Design review: an antibody Fv against a UPF0033 domain-containing protein from Mesotoga

The most distinctive residue of this site is an arginine in an exposed loop, flanked by acidic side chains, so a binder has to satisfy a positive charge and several negative ones close together. The target is the UPF0033 domain-containing protein from Mesotoga, and the binder is an antibody Fv with one heavy-chain and one light-chain variable domain. The structures and binding effects described here are all computed predictions; none was measured. Residues are numbered sequentially along each chain as shown, not by an antibody scheme.

Target sequence: MKPDQLLDMRGESCPIPDIQARKTLENISPGEVLLVIVDYPLSGERIPVSIHKEGHEIIKKIADKYGDIKIYIRRRQNA

Starting design: VH: DVKLVESGGGLVKLGGSLKLSCAASGFTISTFNMSWVRQTPEKRLELVAVIIGTVGNTYYPDTVKGRFTISRDNAQNTLYLQMSSLKSEDTALYYCARKGLDTGTALAYWGQGTTLTVSS VL: DVVMTQTPLSLPVSLGDQASISCRSSQSLVHSNGRSHLHWYLQKPGQSPKLLIYKVSYRASGVPDRFSGSGSGTDFTLKISRVEAEDLGVYFCSQGSSTSYTFGGGTKLEIK

Predicted complex (target, then binder):
Amino acid sequence: MKPDQLLDMRGESCPIPDIQARKTLENISPGEVLLVIVDYPLSGERIPVSIHKEGHEIIKKIADKYGDIKIYIRRRQNA
Amino acid sequence: DVKLVESGGGLVKLGGSLKLSCAASGFTISTFNMSWVRQTPEKRLELVAVIIGTVGNTYYPDTVKGRFTISRDNAQNTLYLQMSSLKSEDTALYYCARKGLDTGTALAYWGQGTTLTVSS
Amino acid sequence: DVVMTQTPLSLPVSLGDQASISCRSSQSLVHSNGRSHLHWYLQKPGQSPKLLIYKVSYRASGVPDRFSGSGSGTDFTLKISRVEAEDLGVYFCSQGSSTSYTFGGGTKLEIK
């Protein structure tokens, strides 16, 4: 899947990746797909929850064999 | 194919200013974290600036904070490093670099570099 | 800041020798997923650095299997099982996050 936007927060710990993901989503167009890349397991668990709570769609979450977690998020529509 | 080409280096007097450019191809620069890394005459490598993804947050080590500014022009797919208040220790070969998607935090792509010389 | 210390500074070899380069960090690099953000680069004369090994032991694309990385915590090693002429240059270890990187001082691999 090809994302429209990318946020790479590998090497960062909570809460920074979650804060930056939410901030990025508010600054992209409705319907755009953001790929968030993290490698801290707690970030991989928390980001989908907080993003869903704000009304965005979690398209998929993929963990690779190297410990990277890729989270594909569709920016919610306005209204 | 990912390609990075730096330019704009030269000879500058102490306290002077210079703006470096890095032309990117094979990817959209505005969506990736981009870095400037310099190599001193003693061959030491040091990070000097990072710009993060779409929002464009920037990070600098204390050695250059307040003097260097990383920025980009998304229409030209070009990364910049504006340097001011230049010191002799800023003399170096300056690279732009990008992480690989599958290589963790490692810098998988580097340009050829452009040289800054700061004269007294 | 995390200080990266490499030894030796210079490593003279004959072609076909095994070579071993050490990298030590001032702080433990243990990540919660069991992998450290410790990487190795090779810079050949007149060229930019090129990624060789990432996350301690994974070879970058196109890197021959005579290169291997190992280590944990604060102590890391790069080994070359049989040195070839194309392996000559300066090796750098590094650690980093999305916002910060530090590099070792380099090890020059050269012919005796």

The arginine is Arg10 of the target. In the starting model, the third heavy-chain loop lay against it, with the backbones of heavy-chain Gly100, Leu101 and Gly104 hydrogen-bonding to it. Target Asp8 sat nearby, facing heavy-chain Lys99 and Asn33. The light chain covered target Glu12, Asp39 and the stretch from Tyr66 to Asp68. Each trial below was made from the running best and compared with it.

Trial 1 put arginine in place of heavy-chain Lys99, in the third heavy-chain loop. The lysine made a salt bridge with target Asp8 while lying close to the like charge of target Arg10. In the arginine variant, predicted recognition of the target was much better, and the edit was carried forward. Arg99 kept the salt bridge, packed against Asp8 and added a hydrogen bond to the backbone of Arg10, although the like charges stayed close. Heavy-chain Thr54 also gained a hydrogen bond to the backbone of target Leu6, while light-chain Ser97 lost its contacts with Gly11 and Glu12. The likely reason is that arginine keeps the positive charge and has more hydrogen-bonding capacity than lysine.

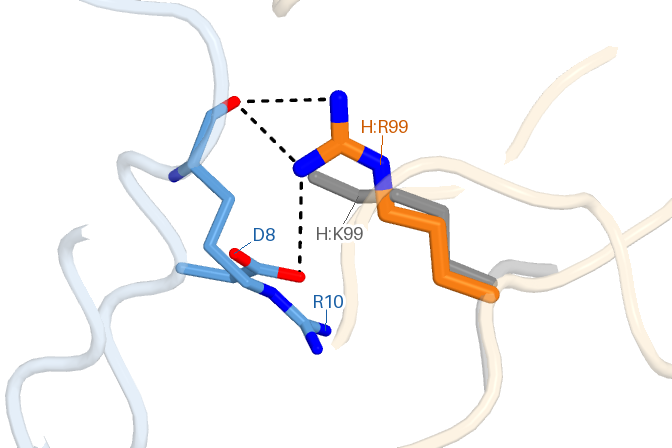
Heavy-chain arginine in place of Lys99, with the old side chain in gray, the new one in orange and target residues Asp8 and Arg10 in blue. Here and below, any dashes link polar atoms that lie close in one sampled model; a bond that most other predictions lack is treated as absent in the text.

Trial 2 returned to the same position, with phenylalanine in place of heavy-chain Arg99. The arginine was holding Asp8 by charge and the backbone of Arg10 by a hydrogen bond. The predicted consequence of phenylalanine was strongly weakened binding, and Arg99 stayed. Phe99 had no steady contact with the target. Light-chain Ser97 and Thr99 picked up hydrogen bonds to Glu12, but these evidently did not compensate. An uncharged ring cannot pair with Asp8, which probably explains much of the loss.

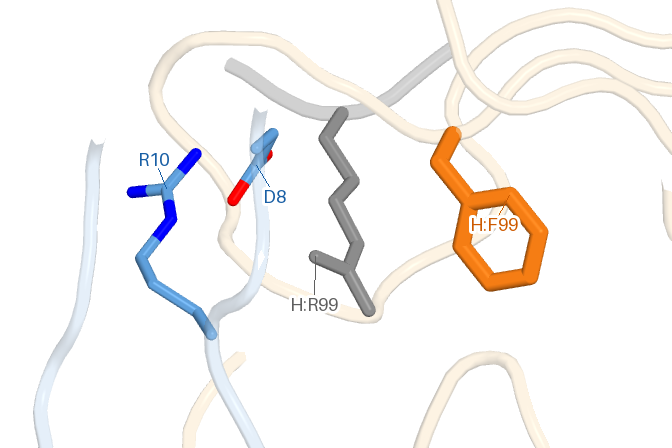
Phenylalanine in place of heavy-chain Arg99, near target residues Asp8 and Arg10.

Trial 3 moved one residue along, to phenylalanine in place of heavy-chain Gly100, whose backbone hydrogen-bonded to target Arg10. Probably, this edit left the binder holding the target far less tightly, and the glycine was kept. The backbone hydrogen bond disappeared and Phe100 found no steady contact of its own. Nearby, Arg99 lost its hydrogen bond to the backbone of Arg10, heavy-chain Phe32 lost its packing on Leu6, and heavy-chain Asp102 lost its salt bridge with Lys70. A bulky side chain where there had been none probably disturbed the loop's fit.

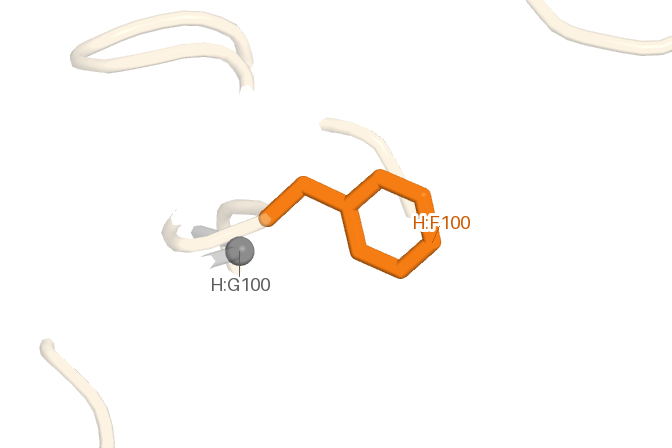
Phenylalanine in place of heavy-chain Gly100, with no target residue close enough to be drawn.

Trial 4 turned to the first light-chain loop, with asparagine in place of light-chain His37. In the running best, the histidine packed against target Gly11. When you put asparagine into the binder here, predicted affinity for the target rises, so the edit was carried forward. Asn37 gave up the packing on Gly11 and made a hydrogen bond to target Asp39. Light-chain Tyr54 also came to pack on Tyr66. A small polar amide probably suits the acidic side chain of Asp39.

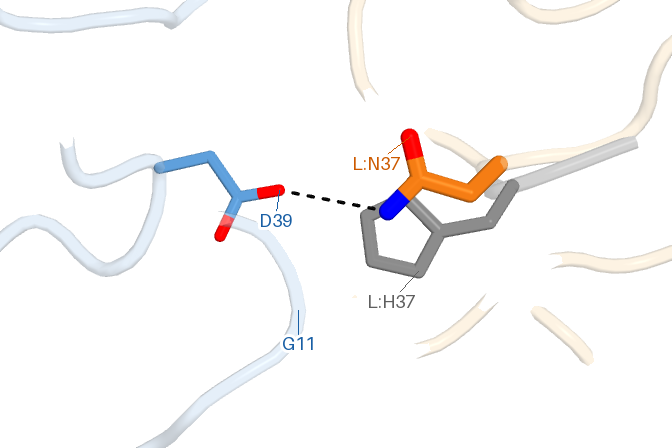
Asparagine in place of light-chain His37, near target residues Gly11 and Asp39.

Trial 5 made three light-chain edits together: glycine in place of Ser32, tyrosine in place of Arg35 and proline in place of Tyr58. Ser32 packed on target Tyr40, Arg35 hydrogen-bonded to the backbone of Lys65, and Tyr58 packed on Tyr66. In the triple variant, predicted recognition of the target was better, and all three edits were carried forward. Gly32 only grazed Tyr40 and Pro41, Tyr35 packed on Tyr66 and Gly67, and Pro58 still packed on Tyr66. Light-chain His31 gained packing on Gly11, while Tyr54 lost its contact with Tyr66. Aromatic packing by Tyr35 may have helped, but this trial cannot divide the credit.

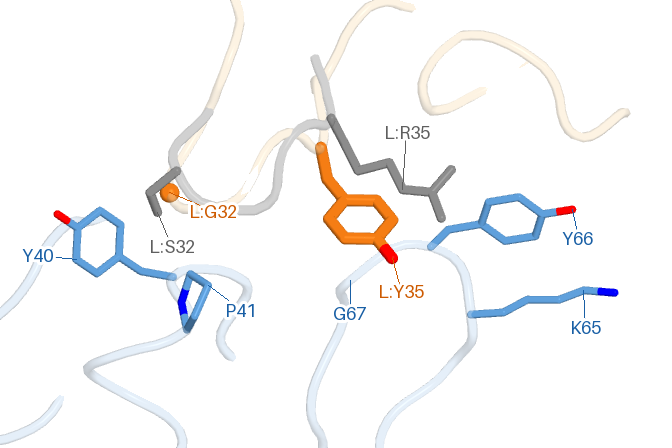
Light-chain tyrosine in place of Arg35 and glycine in place of Ser32, near target residues Tyr40, Pro41, Lys65, Tyr66 and Gly67.

Trial 6 also combined three light-chain edits: leucine in place of Tyr35, methionine in place of Lys55 and glycine in place of Ser98. Tyr35 packed on Tyr66 and Gly67; Lys55 packed on Tyr66, hydrogen-bonded to its backbone and formed a salt bridge with Asp68; Ser98 packed on and hydrogen-bonded to Glu12. The predicted consequence was strongly weakened binding, and none of the three was kept. Leu35 reached only Tyr66, Met55 skimmed that same residue, and Gly98 exchanged its Glu12 contacts for a backbone-to-backbone hydrogen bond with Gly11. Asn37 also lost its hydrogen bond to Asp39. Losing the lysine's charge opposite Asp68 is a plausible contributor, though the three effects cannot be separated.

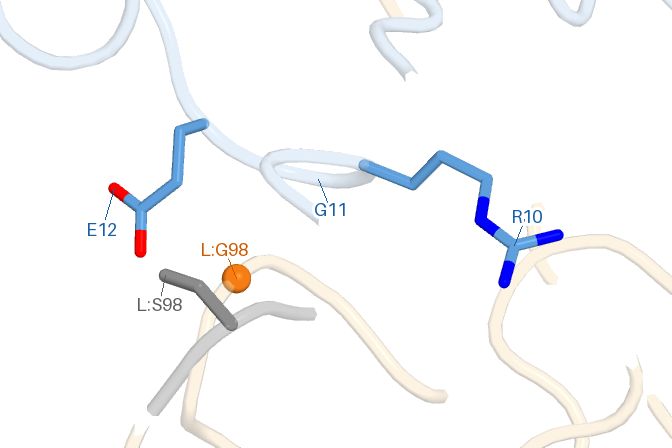
Glycine in place of light-chain Ser98, near target residues Arg10, Gly11 and Glu12.

Trial 7 put asparagine in place of heavy-chain Asp102, which made a salt bridge with target Lys70. Probably, this edit left the binder holding the target about as tightly as before; with no clear gain, the aspartate stayed. Asn102 replaced the salt bridge with a hydrogen bond to Lys70. A polar partner for the lysine may be enough here without a full negative charge.

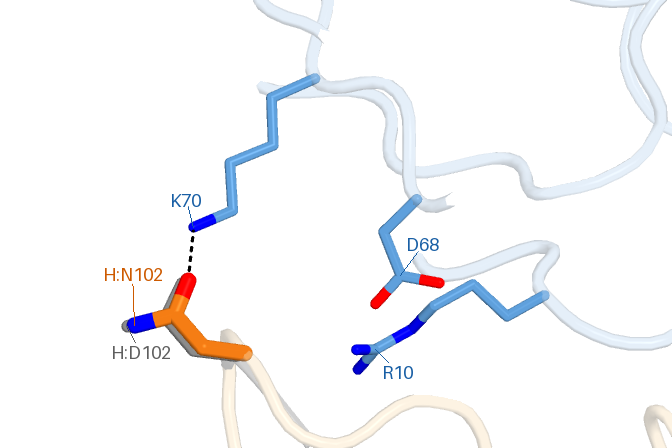
Asparagine in place of heavy-chain Asp102, near target residues Arg10, Asp68 and Lys70.

Trial 8 put serine in place of heavy-chain Asn33, in the first heavy-chain loop, where the asparagine side chain hydrogen-bonded to the backbone of target Asp8. When you put this serine into the binder, predicted affinity for the target falls, so Asn33 was retained. Ser33 made only marginal contact with Asp8, and heavy-chain Thr31 lost its packing on Leu6. Serine is also polar but shorter, and probably could not replace the lost hydrogen bond.

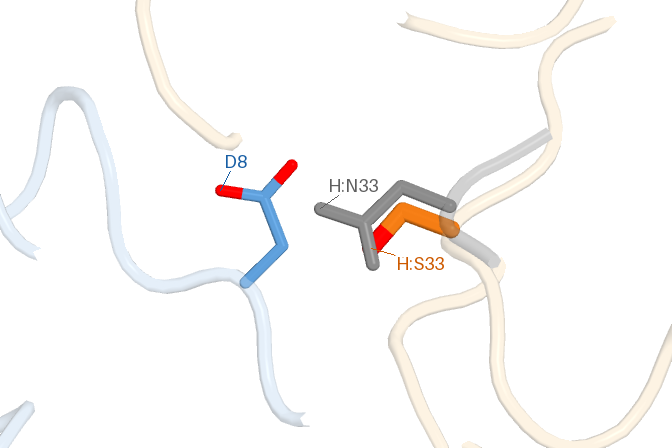
Serine in place of heavy-chain Asn33, near target residue Asp8.

Trial 9 combined lysine in place of heavy-chain Arg99 with serine in place of light-chain Gly32 and tyrosine in place of light-chain Pro58, restoring the starting residue at each position. Arg99 held Asp8 and the backbone of Arg10, Gly32 lay at the edge of Tyr40 and Pro41, and Pro58 packed on Tyr66. In this variant, predicted recognition of the target was much poorer, and the running best was unchanged. Lys99 kept the salt bridge but lost the packing on Asp8 and the hydrogen bond to Arg10. Ser32 packed on Tyr40 and Tyr58 on Tyr66, so light-chain contact was not simply lost. The result agrees with trial 1, where arginine alone was favored over lysine, but the share of each light-chain edit is unknown.

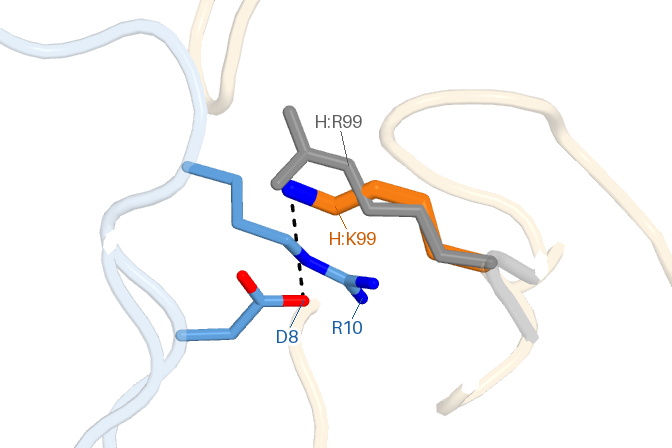
Lysine in place of heavy-chain Arg99, near target residues Asp8 and Arg10.

Trial 10 put leucine in place of heavy-chain Ile29, which had no steady contact with the target. The predicted consequence was preserved binding, and the isoleucine stayed. Leu29 made no steady contact either, though heavy-chain Thr54 lost its packing on Thr24. Exchanging two greasy side chains of similar size away from the target probably changes little.

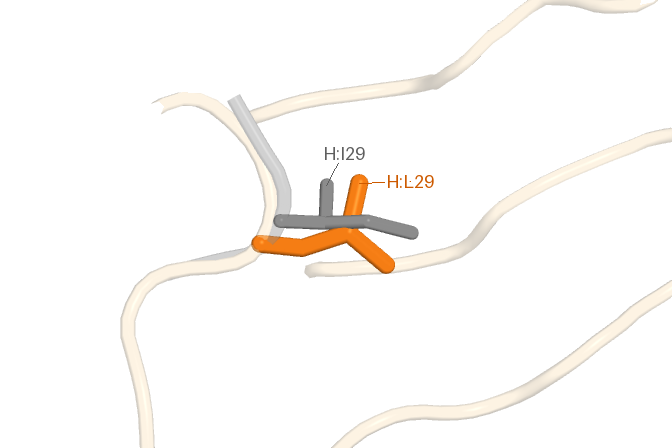
Leucine in place of heavy-chain Ile29, with no target residue close enough to be drawn.

Trial 11 put glutamine in place of heavy-chain Ala108, another residue without steady target contact. Probably, this edit left the binder holding the target about equally well, and the alanine was kept. Gln108 made no steady contact, which fits the absence of a clear effect.

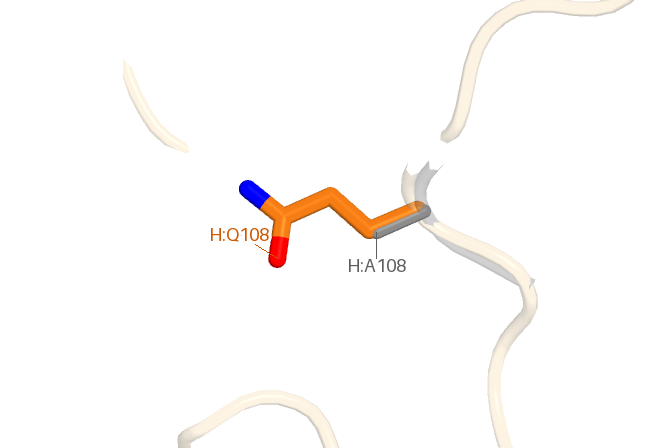
Glutamine in place of heavy-chain Ala108, with no target residue close enough to be drawn.

Trial 12 joined three heavy-chain edits: tyrosine in place of Val55, histidine in place of Asn57 and phenylalanine in place of Thr103. Val55 brushed target Leu7, Gln20 and Thr24, Asn57 brushed Gln20, and Thr103 brushed Arg10. When you put these three into the binder, predicted affinity for the target falls, so they were not kept. Tyr55 packed on Lys23, His57 lost steady contact, and Phe103 still only brushed Arg10. Thr31 and Thr54 also lost their packing on Leu6 and Thr24. The added bulk may have fitted poorly, but no single edit can be blamed.

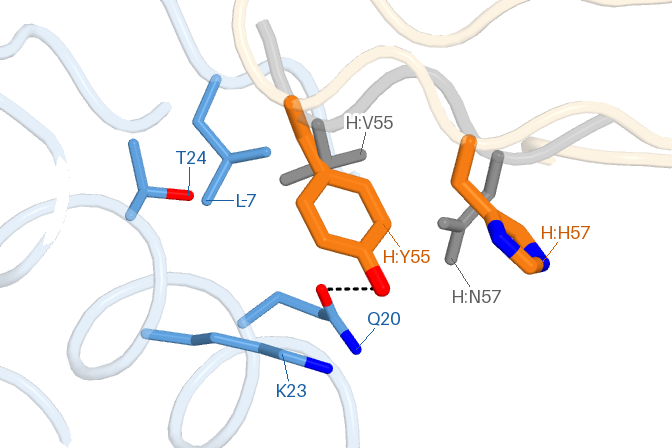
Heavy-chain tyrosine in place of Val55 and histidine in place of Asn57, near target residues Leu7, Gln20, Lys23 and Thr24.

Trial 13 put tryptophan in place of heavy-chain Thr105, which packed on target Arg10. In the tryptophan variant, predicted recognition of the target was much poorer, and the threonine stayed. Yet Trp105 packed on Arg10, Gly11 and Asp39 and hydrogen-bonded to Asp39. Elsewhere, Asn33 lost its hydrogen bond to the backbone of Asp8, and light-chain His31 lost its packing on Gly11. The large ring may have displaced these neighbors, but the contacts do not fully explain so large a drop.

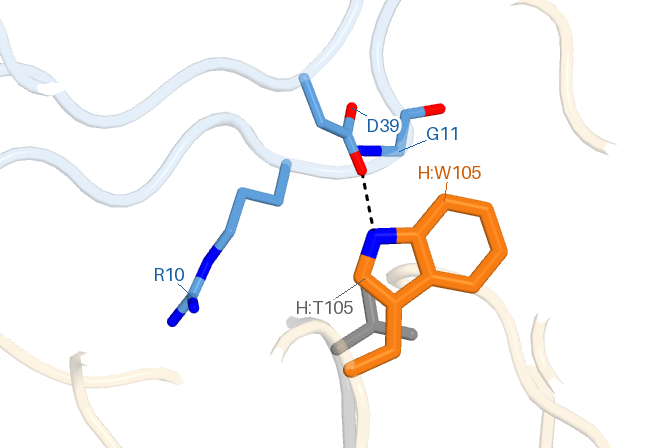
Tryptophan in place of heavy-chain Thr105, near target residues Arg10, Gly11 and Asp39.

Trial 14 combined serine in place of heavy-chain Asn33 with arginine in place of light-chain Asn37 and threonine in place of light-chain Ser57. The asparagines hydrogen-bonded to the backbone of Asp8 and to Asp39 respectively, while Ser57 barely reached Tyr66. The predicted consequence was strongly weakened binding, and the running best stood. Arg37 packed on Gly11 and formed a salt bridge with Asp39, Thr57 stayed at the margin of Tyr66, and Ser33 lost the hydrogen bond to Asp8. Light-chain His31 lost its contacts with Gly11 and its hydrogen bond to Asp39. Trial 8 had already linked the serine alone to weaker predicted binding; the other two edits remain unseparated.

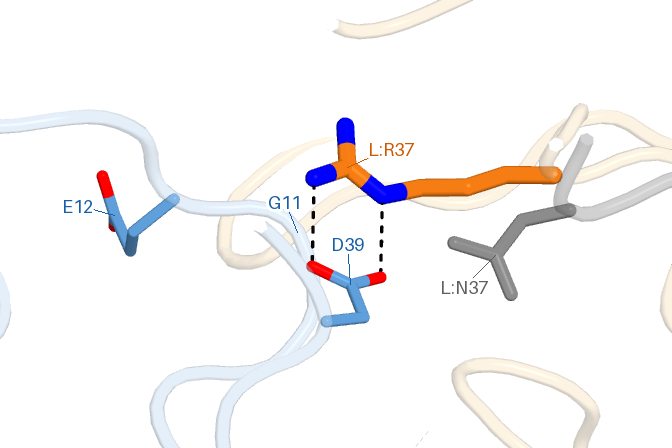
Arginine in place of light-chain Asn37, near target residues Gly11, Glu12 and Asp39.

Trial 15 put leucine in place of heavy-chain Ile52, which lightly touched target Met9. Probably, this edit left the binder holding the target about as tightly, and the isoleucine stayed. Leu52 lost that light touch, and Thr31 and Thr54 lost their packing on Leu6 and Thr24. Since the side chains are alike in size and greasiness, little change is unsurprising.

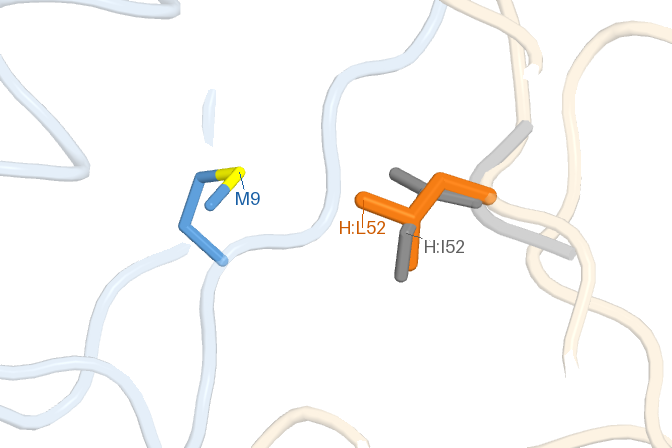
Leucine in place of heavy-chain Ile52, near target residue Met9.

The overall best was the design reached in trial 5. It carries heavy-chain Arg99 and light-chain Gly32, Tyr35, Asn37 and Pro58, and its predicted binding is much stronger than that of the starting design.

Final design: VH: DVKLVESGGGLVKLGGSLKLSCAASGFTISTFNMSWVRQTPEKRLELVAVIIGTVGNTYYPDTVKGRFTISRDNAQNTLYLQMSSLKSEDTALYYCARRGLDTGTALAYWGQGTTLTVSS VL: DVVMTQTPLSLPVSLGDQASISCRSSQSLVHGNGYSNLHWYLQKPGQSPKLLIYKVSPRASGVPDRFSGSGSGTDFTLKISRVEAEDLGVYFCSQGSSTSYTFGGGTKLEIK

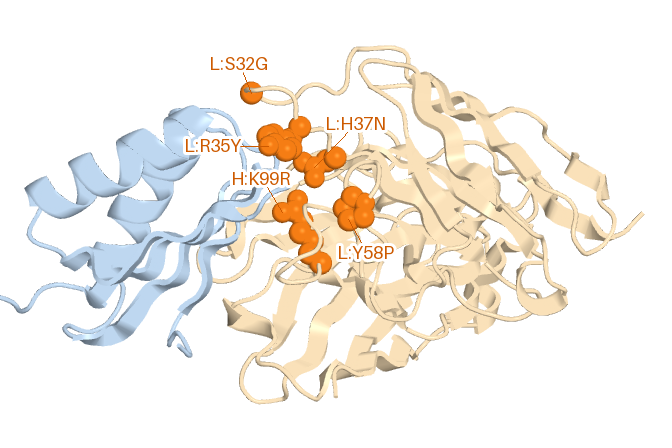
The whole final complex, with the target in pale blue, the binder in pale orange and the side chains that differ from the start shown as orange spheres.

What this target wants, as far as the predictions show, is a heavy chain that meets Asp8 and Arg10 precisely. At heavy-chain position 99 they favor arginine over lysine, and strongly disfavor phenylalanine. Position 100 favors glycine over phenylalanine, and position 33 favors asparagine over the shorter serine. Position 105 favors threonine over tryptophan, a warning that extra contacts near Arg10 need not mean stronger predicted binding. At position 102, either aspartate or asparagine appears to serve Lys70.

On the light chain, the predictions favor asparagine over histidine at position 37, facing Asp39; arginine there was tried only alongside other edits, so its own effect is open. Tyr35 and Lys55 together cover Tyr66, Gly67 and Asp68, and Ser98 meets Glu12. Replacing all three with leucine, methionine and glycine is best avoided, though which matters most is unresolved. Gly32 and Pro58 belong to a favored combination without separate proof of their value. Bulkier residues at heavy-chain positions 55, 57 and 103 were disfavored as a group, while the conservative changes at 29 and 52, and glutamine at 108, made little predicted difference.